The target is a type IV toxin-antitoxin system AbiEi family antitoxin domain-containing protein.

Target sequence: MPEVWDDEFVNLQSRYKRGVFSLDTALFLCDLTDRTPHHFHMTFPQGYNVTRPKADGVRCNVASASIYPMGIVELKTPSGIRVRSYGAERTLCDILRPRNHTDIQLVAEAFKQYAKLPTKNILLLSAYADRLHVQGKVRSYLEVLL

Starting minibinder: DTEEERRNILIFAYIYAVGLSAKGYSEEEIAERLAKASEELFEKYPELDEEEIIEEALRYLRQ

Backbone model:
């Protein structure tokens, strides 16, 4: 179960090299949730044909050329293998965008956990929030959590 | 969109309650401060049930 699921990170990344783990999956990889996501979420560049990853059960997003590369990092899976994912700051902005339909309890827990991270980068978060038009929300949340 | 705005207010309410709870505020104080902090939003969206939303945030704290 967990061992098979963990191997699937590596299998999906190898199969979909342009995919970037995102949303609920990135929250897990960034330690911003205790929940194991029910589905893998990946983001692809604009124009990428998502038919195959969707057939594999991947929840797919497509991002414009200017936004797709923003905040890509390498994160360790539970088995210690590095995969491409959005980092904490980009992911916090993504989950606030209404079109992504992220569970509200998951969003609230993510910000709660982020406030505790010693590696948090508030300037980076603010810059990404401006680019993704969620700066007002992010500011209001940090004012009460920090 | 009312559903979208209810979602936005709930996220804010959950985070606000968590932040104030960590600072030692009681649930009664949290409810009062949350109502004040979201006053403009409830004026803008009067179809939303303020008491229901605040109570949901308090229930979230109790988890």
């Amino acid at each position: 179960m967990p061992e098979v699921w963990d191997d699937e990170f590596v299998n999906l990344q190898s199969r979909y090299k342009r995919g970037v783990f995102s949303l609920d999956t990135a929250l897990f990889l960034c330690d911003l949730t205790d929940r194991t996501p029910h589905h893998f979420h990946m983001t692809f560049p604009q124009g990428y044909n998502v038919t195959r990853p969707k057939a594999d059960g991947v929840r797919c997003n497509v991002a414009s050329a200017s936004i797709y590369p923003m905040g890509i990092v390498e994160l360790k899976t539970p088995s210690g293998i590095r995969v491409r994912s959005y980092g904490a700051e980009r992911t916090l902005c993504d989950i606030l965008r209404p079109r992504n339909h992220t569970d509200i309890q998951l969003v609230a827990e993510a910000f709660k956990q982020y406030a505790k991270l010693p590696t948090k980068n508030i300037l980076l978060l603010s810059a990404y929030a401006d680019r993704l038009h969620v700066q007002g929300k992010v500011r209001s949340y940090l004012e009460v959590l920090l | 969109d009312t559903e979208e705005e209810r979602r936005n207010i709930l996220i804010f309410a959950y985070i606000y309650a968590v932040g104030l709870s960590a600072k030692g505020y009681s649930e009664e104080e949290i409810a009062e401060r949350l109502a004040k902090a979201s006053e403009e939003l409830f004026e803008k969206y009067p179809e939303l049930d303020e008491e229901e939303i605040i109570e949901e945030a308090l229930r979230y704290l109790r988890q």

All structures and binding outcomes here are computed predictions, not measurements.

How do I11→L, F12→M and L20→G alter the way the binder recognises the target? In the starting design, our first reference, binder I11 rests against target I104, V107 and Y141, F12 meets Y141, and L20 grazes V144.

Result: Predicted recognition worsens sharply. The variant cannot be placed reliably on the target, so its contacts are unknown. Reshaping two hydrophobic side chains may spoil their fit, and glycine may loosen the binder's first helix.

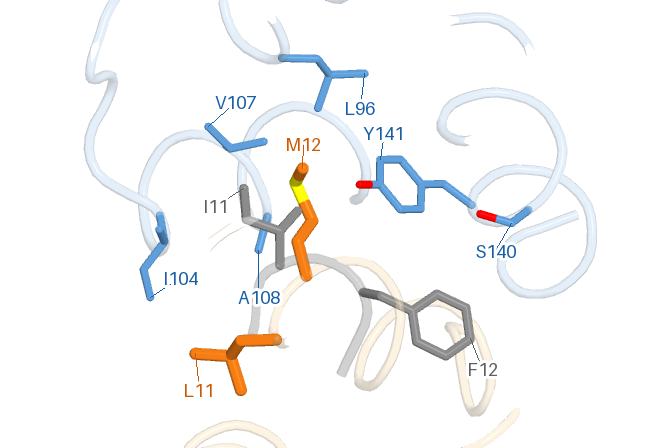
F12→M and I11→L are overlaid on the earlier pose, with old side chains gray, new ones orange, and target residues such as I104, V107 and Y141 blue. In every panel, a dashed line is a polar contact in that particular model; only those that persist from model to model count as bonds in the text.

Where does the variant with G19→A and A22→F land relative to the reference? On the binder's first helix, G19 only brushes target V144 and L145, and A22 makes no lasting contact.

Result: Above it in predicted binding, so it becomes the reference. The binder shifts, settling A19 against target Y141, V144 and L145, and F22 against A115, K116 and L145. Covering more nonpolar surface probably helps, though neither substitution is tested alone.

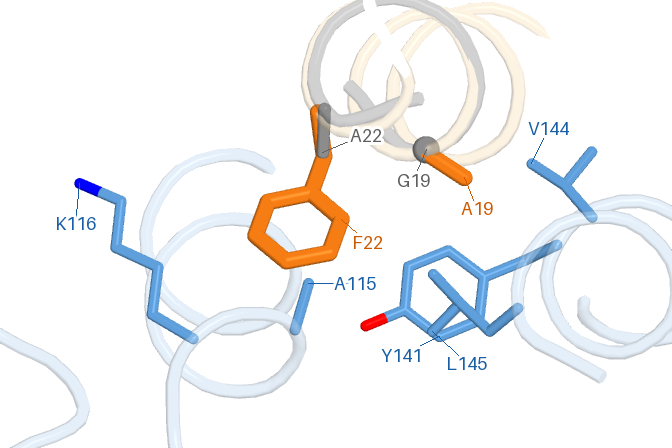
G19→A and A22→F appear near target A115, K116, Y141, V144 and L145, with the old binder overlaid on the new pose.

If R7→W and I15→V were made, would you expect a stronger or weaker binder? Binder R7 hydrogen-bonds to the backbone of target T102 and leans on I104. Midway along the same helix, I15 sits among target F111, V138 and Y141.

Result: Much weaker, by prediction. Binder W7 touches target P98 and I104 without the hydrogen bond, while V15 meets V107, A108, F111 and Y141. Either the lost bond or valine's shorter reach into this hydrophobic patch could be responsible.

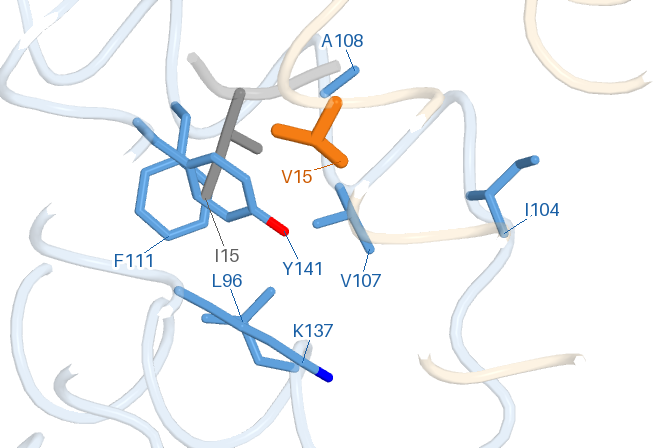
I15→V is shown among target V107, A108, F111 and Y141.

Is this binder improved by R7→W, N8→D and L41→K? Binder R7 holds target T102 and I104, N8 hydrogen-bonds to target K137, and L41, on the second helix, has no stable target contact.

Result: It appears not; predicted binding worsens greatly. In a shifted pose, binder W7 lies against target L96 and P98, D8 forms a salt bridge with K137, and K41 stays out of contact. The new charge pair apparently cannot make up for what is lost, including the bond to target T102.

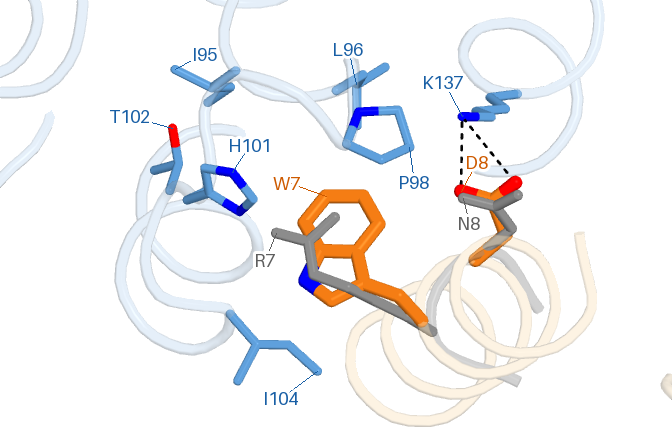
R7→W and N8→D are shown with target L96, P98, T102 and K137.

How do N8→D and Y16→L alter recognition of the target? Binder N8 bonds to target K137, while Y16 lies across target S140 and V144.

Result: Modelled recognition becomes far poorer. Binder D8 again pairs with target K137, but L16 keeps only V144, and the pose moves so that binder A19 leaves target Y141 and L145. This thinner packing may outweigh the salt bridge, which often adds little when exposed to water.

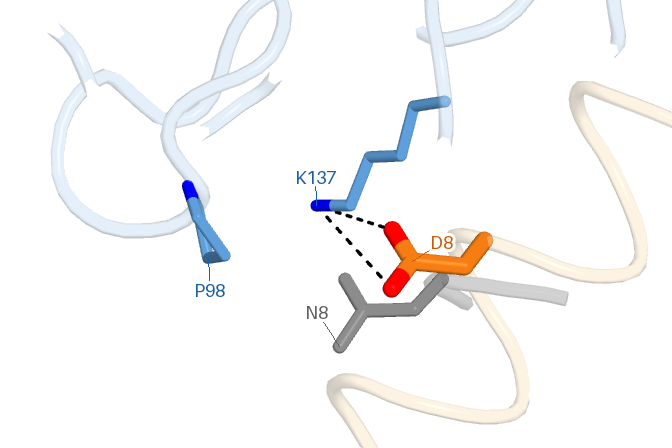
N8→D is shown beside target P98 and K137.

Where does a variant combining N8→D and I15→V land against the reference? Binder N8 is the neutral partner of target K137, and I15 contacts target F111, V138 and Y141.

Result: Far below it in the prediction. The salt bridge forms as the pose shifts, and binder V15 meets target A108, Y141 and L145 but not F111. Both substitutions have now fared badly with different companions, which casts suspicion on each without isolating either.

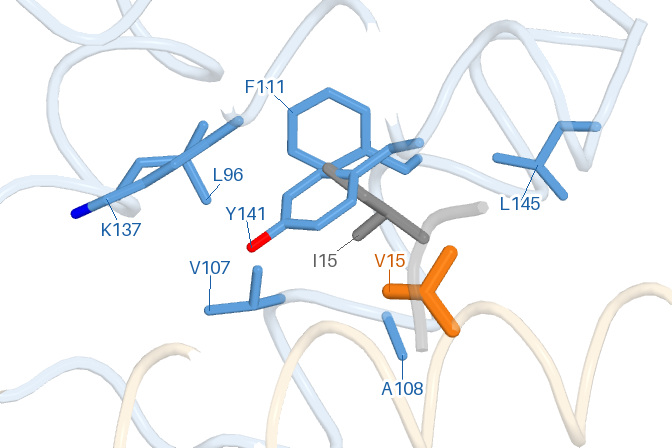
I15→V is shown with target A108, F111, Y141 and L145.

Would E39→R and Y60→I give a stronger or weaker binder? E39, on the binder's second helix, has no regular target partner. Y60, on its third, rests on target A108 and hydrogen-bonds to the backbone of E109.

Result: Weaker, as modelled. Binder I60 touches only target Q105, and R39 gains no contact. Isoleucine lacks tyrosine's reach and hydroxyl group, a plausible cause, although the charge reversal at position 39 could also matter.

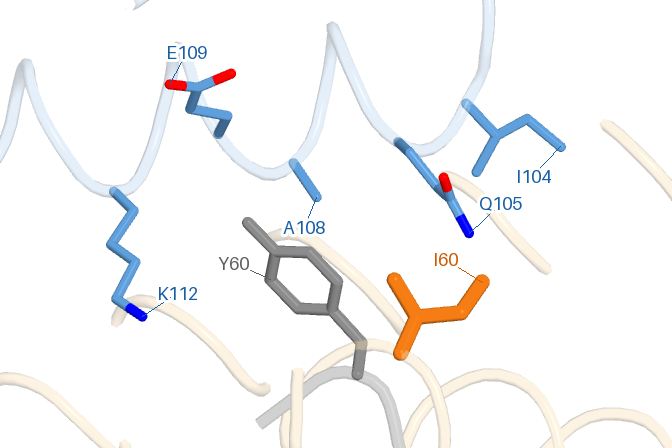
Y60→I is shown near target Q105, A108 and E109.

Is the binder improved by Y14→V, A19→G and L41→D? Binder Y14 lies against target I104 and A108, A19 meets target Y141, V144 and L145, and L41 makes no persistent contact.

Result: It appears so; predicted binding improves. This variant becomes the reference, keeping F22 and restoring the original G19. Binder V14 touches just target A108, G19 skims Y141 and V144, and D41 remains off the interface. Meanwhile binder L10 gains target I104, and I15 trades V138 for L96 and V107, though binder Y60 loses its hold on A108 and E109. A smaller residue at 14 may let the helix seat better, but the three substitutions share the credit.

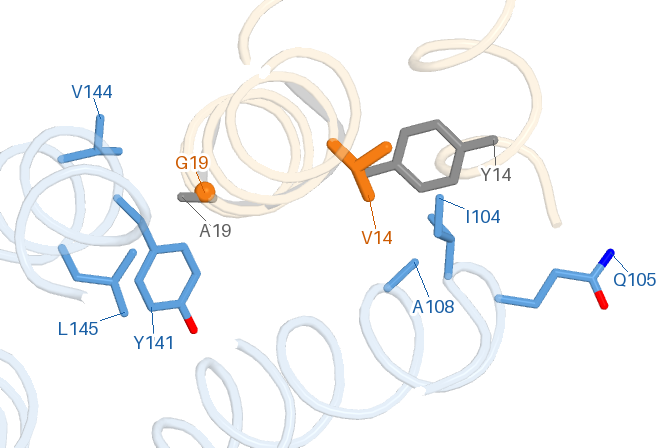
Y14→V and A19→G are shown with target I104, A108, Y141 and V144.

What do L10→Y, G19→V and Q63→H do to recognition? Binder L10 touches target I104, G19 lies close to Y141 and V144, and the binder's terminal Q63 hydrogen-bonds to target Q105.

Result: Recognition is predicted to fall steeply, and no dependable bound arrangement emerges. Branched valine might crowd the target where glycine fitted, but there are no contacts to confirm this or to clear the other substitutions.

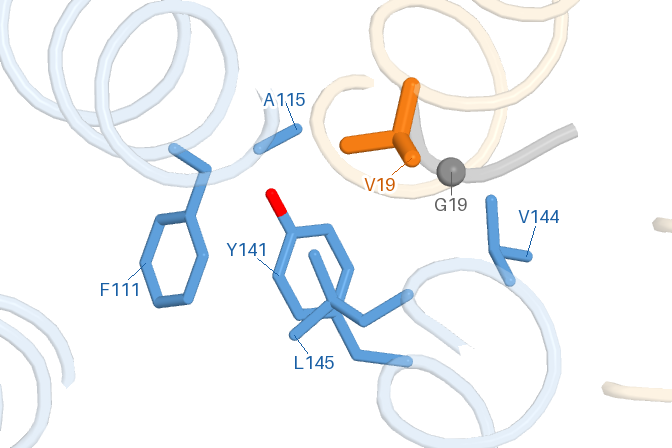
G19→V is shown near target F111, Y141, V144 and L145.

Where does the variant with I15→L, K36→N and E47→G land? Binder I15 nestles among target L96, V107, F111 and Y141, whereas K36 on the binder's second helix and E47 in a loop have no consistent target contacts.

Result: On par in predicted binding, so the reference stays. Binder L15 keeps target L96, F111 and Y141 and exchanges V107 for V138, while N36 and G47 remain uninvolved. Leucine matches isoleucine in size, which may be why it seems better tolerated than valine.

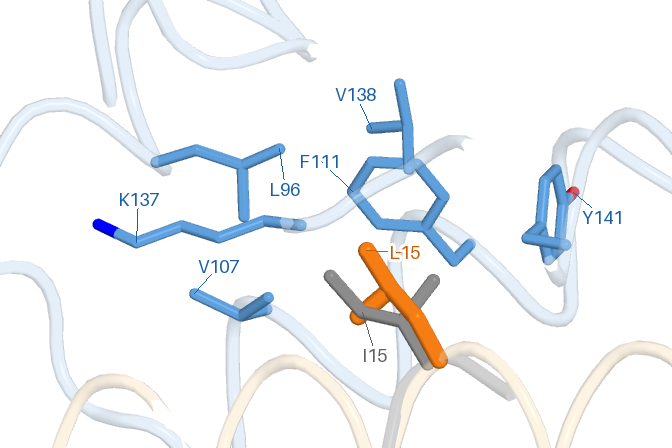
I15→L is shown among target L96, V107, F111, V138 and Y141.

With G19→W and L20→W, would you call the binder stronger or weaker? Binder G19 has only glancing contact with target Y141 and V144, and L20 rests on V144.

Result: Far weaker, according to the prediction. Binder W19 reaches target A115, K120, Y141 and L145, and W20 retains V144. Earlier in the helix, however, binder N8 loses target K137 and R7 loses I104. Bulk at one end probably levers the other end out of place.

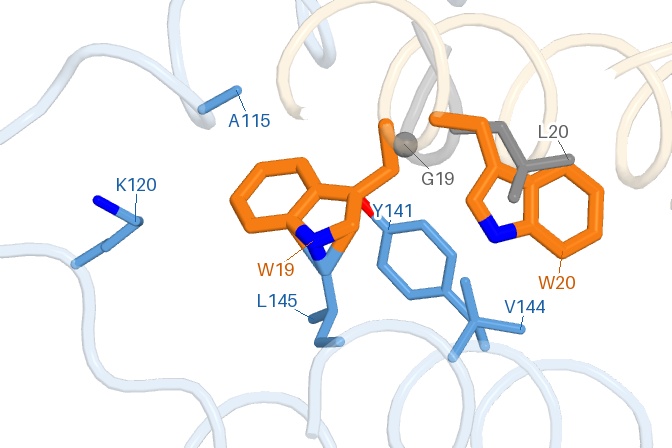
G19→W and L20→W are shown with target A115, K120, Y141, V144 and L145.

Do R7→S and V18→D improve the binder? Binder R7 engages the target's T102 backbone and I104, while V18 sits against target F111 and K112.

Result: It appears not; computed binding is much worse, with no trustworthy pose. Serine is probably too short to replace arginine. Aspartate might seem a partner for target K112, but burying its charge beside F111 is likely to be costly.

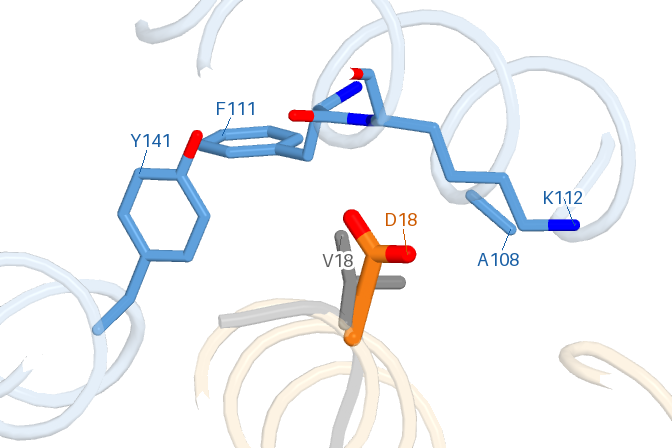
V18→D is overlaid on the earlier pose near target A108, F111, K112 and Y141.

How do R7→W and G19→A change recognition? Binder R7 bonds to target T102 and touches I104, while G19 just reaches target Y141 and V144.

Result: Predicted recognition is essentially unchanged, and the reference stays. Binder W7 spreads over target L96, R97, P98 and I104, and A19 fits against Y141, V144 and L145. Added packing may offset the missing hydrogen bond. Tryptophan can evidently be tolerated at 7, so its earlier losses may owe more to its companions or to the older reference.

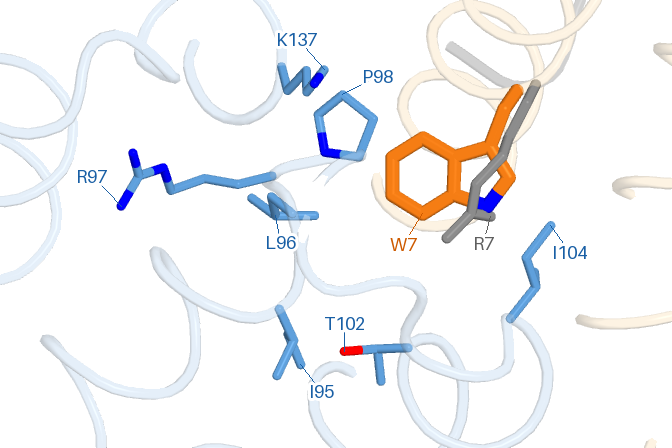
R7→W is shown with target L96, R97, P98, T102 and I104.

Where do E5→D, I11→A and I15→V leave the binder relative to the reference? Binder E5 has no settled contact, I11 touches target I104, and I15 meets target L96, V107, F111 and Y141.

Result: Far below it in predicted binding. No reliable pose is available to explain the drop, but trimming two hydrophobic side chains one helical turn apart plausibly hollows out the centre of the interface.

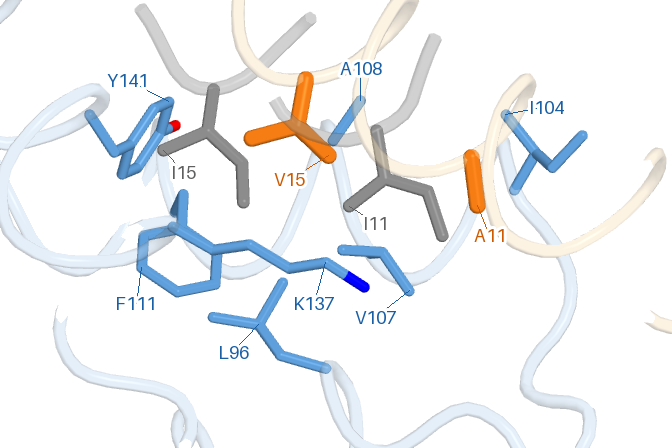
I15→V and I11→A are shown near target L96, I104, V107, F111 and Y141.

If F12→T and G19→F were made, would the binder be stronger or weaker? Binder F12 lies along target K137 and S140, and G19 grazes target Y141 and V144.

Result: Weaker, in the model. Binder T12 hydrogen-bonds to target Q135 and touches K137, V138 and Y141, while F19 reaches F111, A115, L142 and L145. Yet binder N8 loses target K137, as in the W19 variant, suggesting that the new contacts come at the expense of the helix's seating.

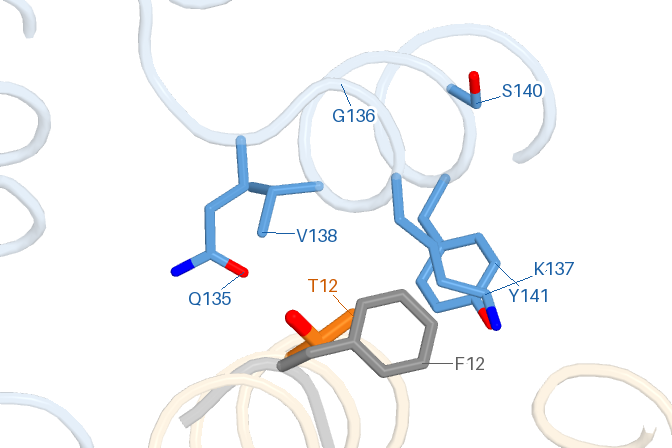
F12→T is shown with target Q135, K137, V138, S140 and Y141.

Is the binder improved by L10→I, I11→W and G19→L? Binder L10 and I11 both lean on target I104, and G19 lightly touches target Y141 and V144.

Result: It appears not; predicted binding drops heavily. Binder I10 loses contact, W11 covers target L96, I104 and V107, and L19 meets F111, Y141, L142 and L145. The pose shifts and both binder R7 and N8 lose their hydrogen bonds, perhaps because the larger side chains displace the helix.

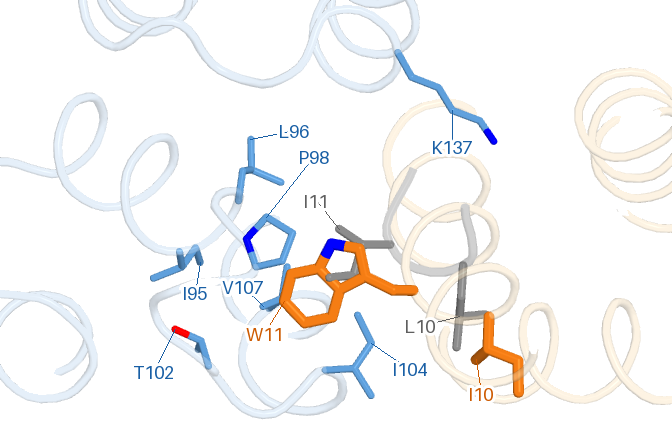
I11→W and L10→I are shown near target L96, T102, I104 and V107.

The best design overall carries Y14→V, A22→F and L41→D, and is predicted to bind far better than the start.

Final sequence: DTEEERRNILIFAVIYAVGLSFKGYSEEEIAERLAKASEEDFEKYPELDEEEIIEEALRYLRQ

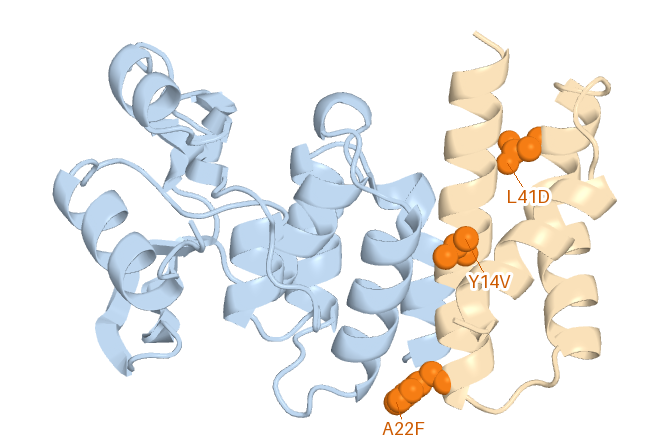
The final complex has the target in pale blue and the binder in pale orange, with side chains that differ from the start as orange spheres.

The predictions favor a binder whose first helix lays a closely fitted hydrophobic face on the target. At its centre, position 15 suits isoleucine or leucine against target L96, F111 and Y141. Binder L10 and I11 cover target I104, and V18 meets F111 and K112. The improving variants bring a compact valine at 14, facing target A108, and an aromatic ring at 22, facing A115 and K116, though neither is tested alone.

Around this core, the favored design keeps binder N8 bonded to target K137, R7 bonded to the T102 backbone, Y16 on S140 and V144, and Y60 beside I104 and Q105. Tryptophan at 7 is tolerated alongside alanine at 19.

The predictions disfavor variants with anything larger than alanine at binder position 19, valine at 15, aspartate at 8 or 18, or a replacement for I11, although each of these arrives with other substitutions. Extra contacts or a new salt bridge do not ensure better predicted binding when the rest of the helix loses its fit.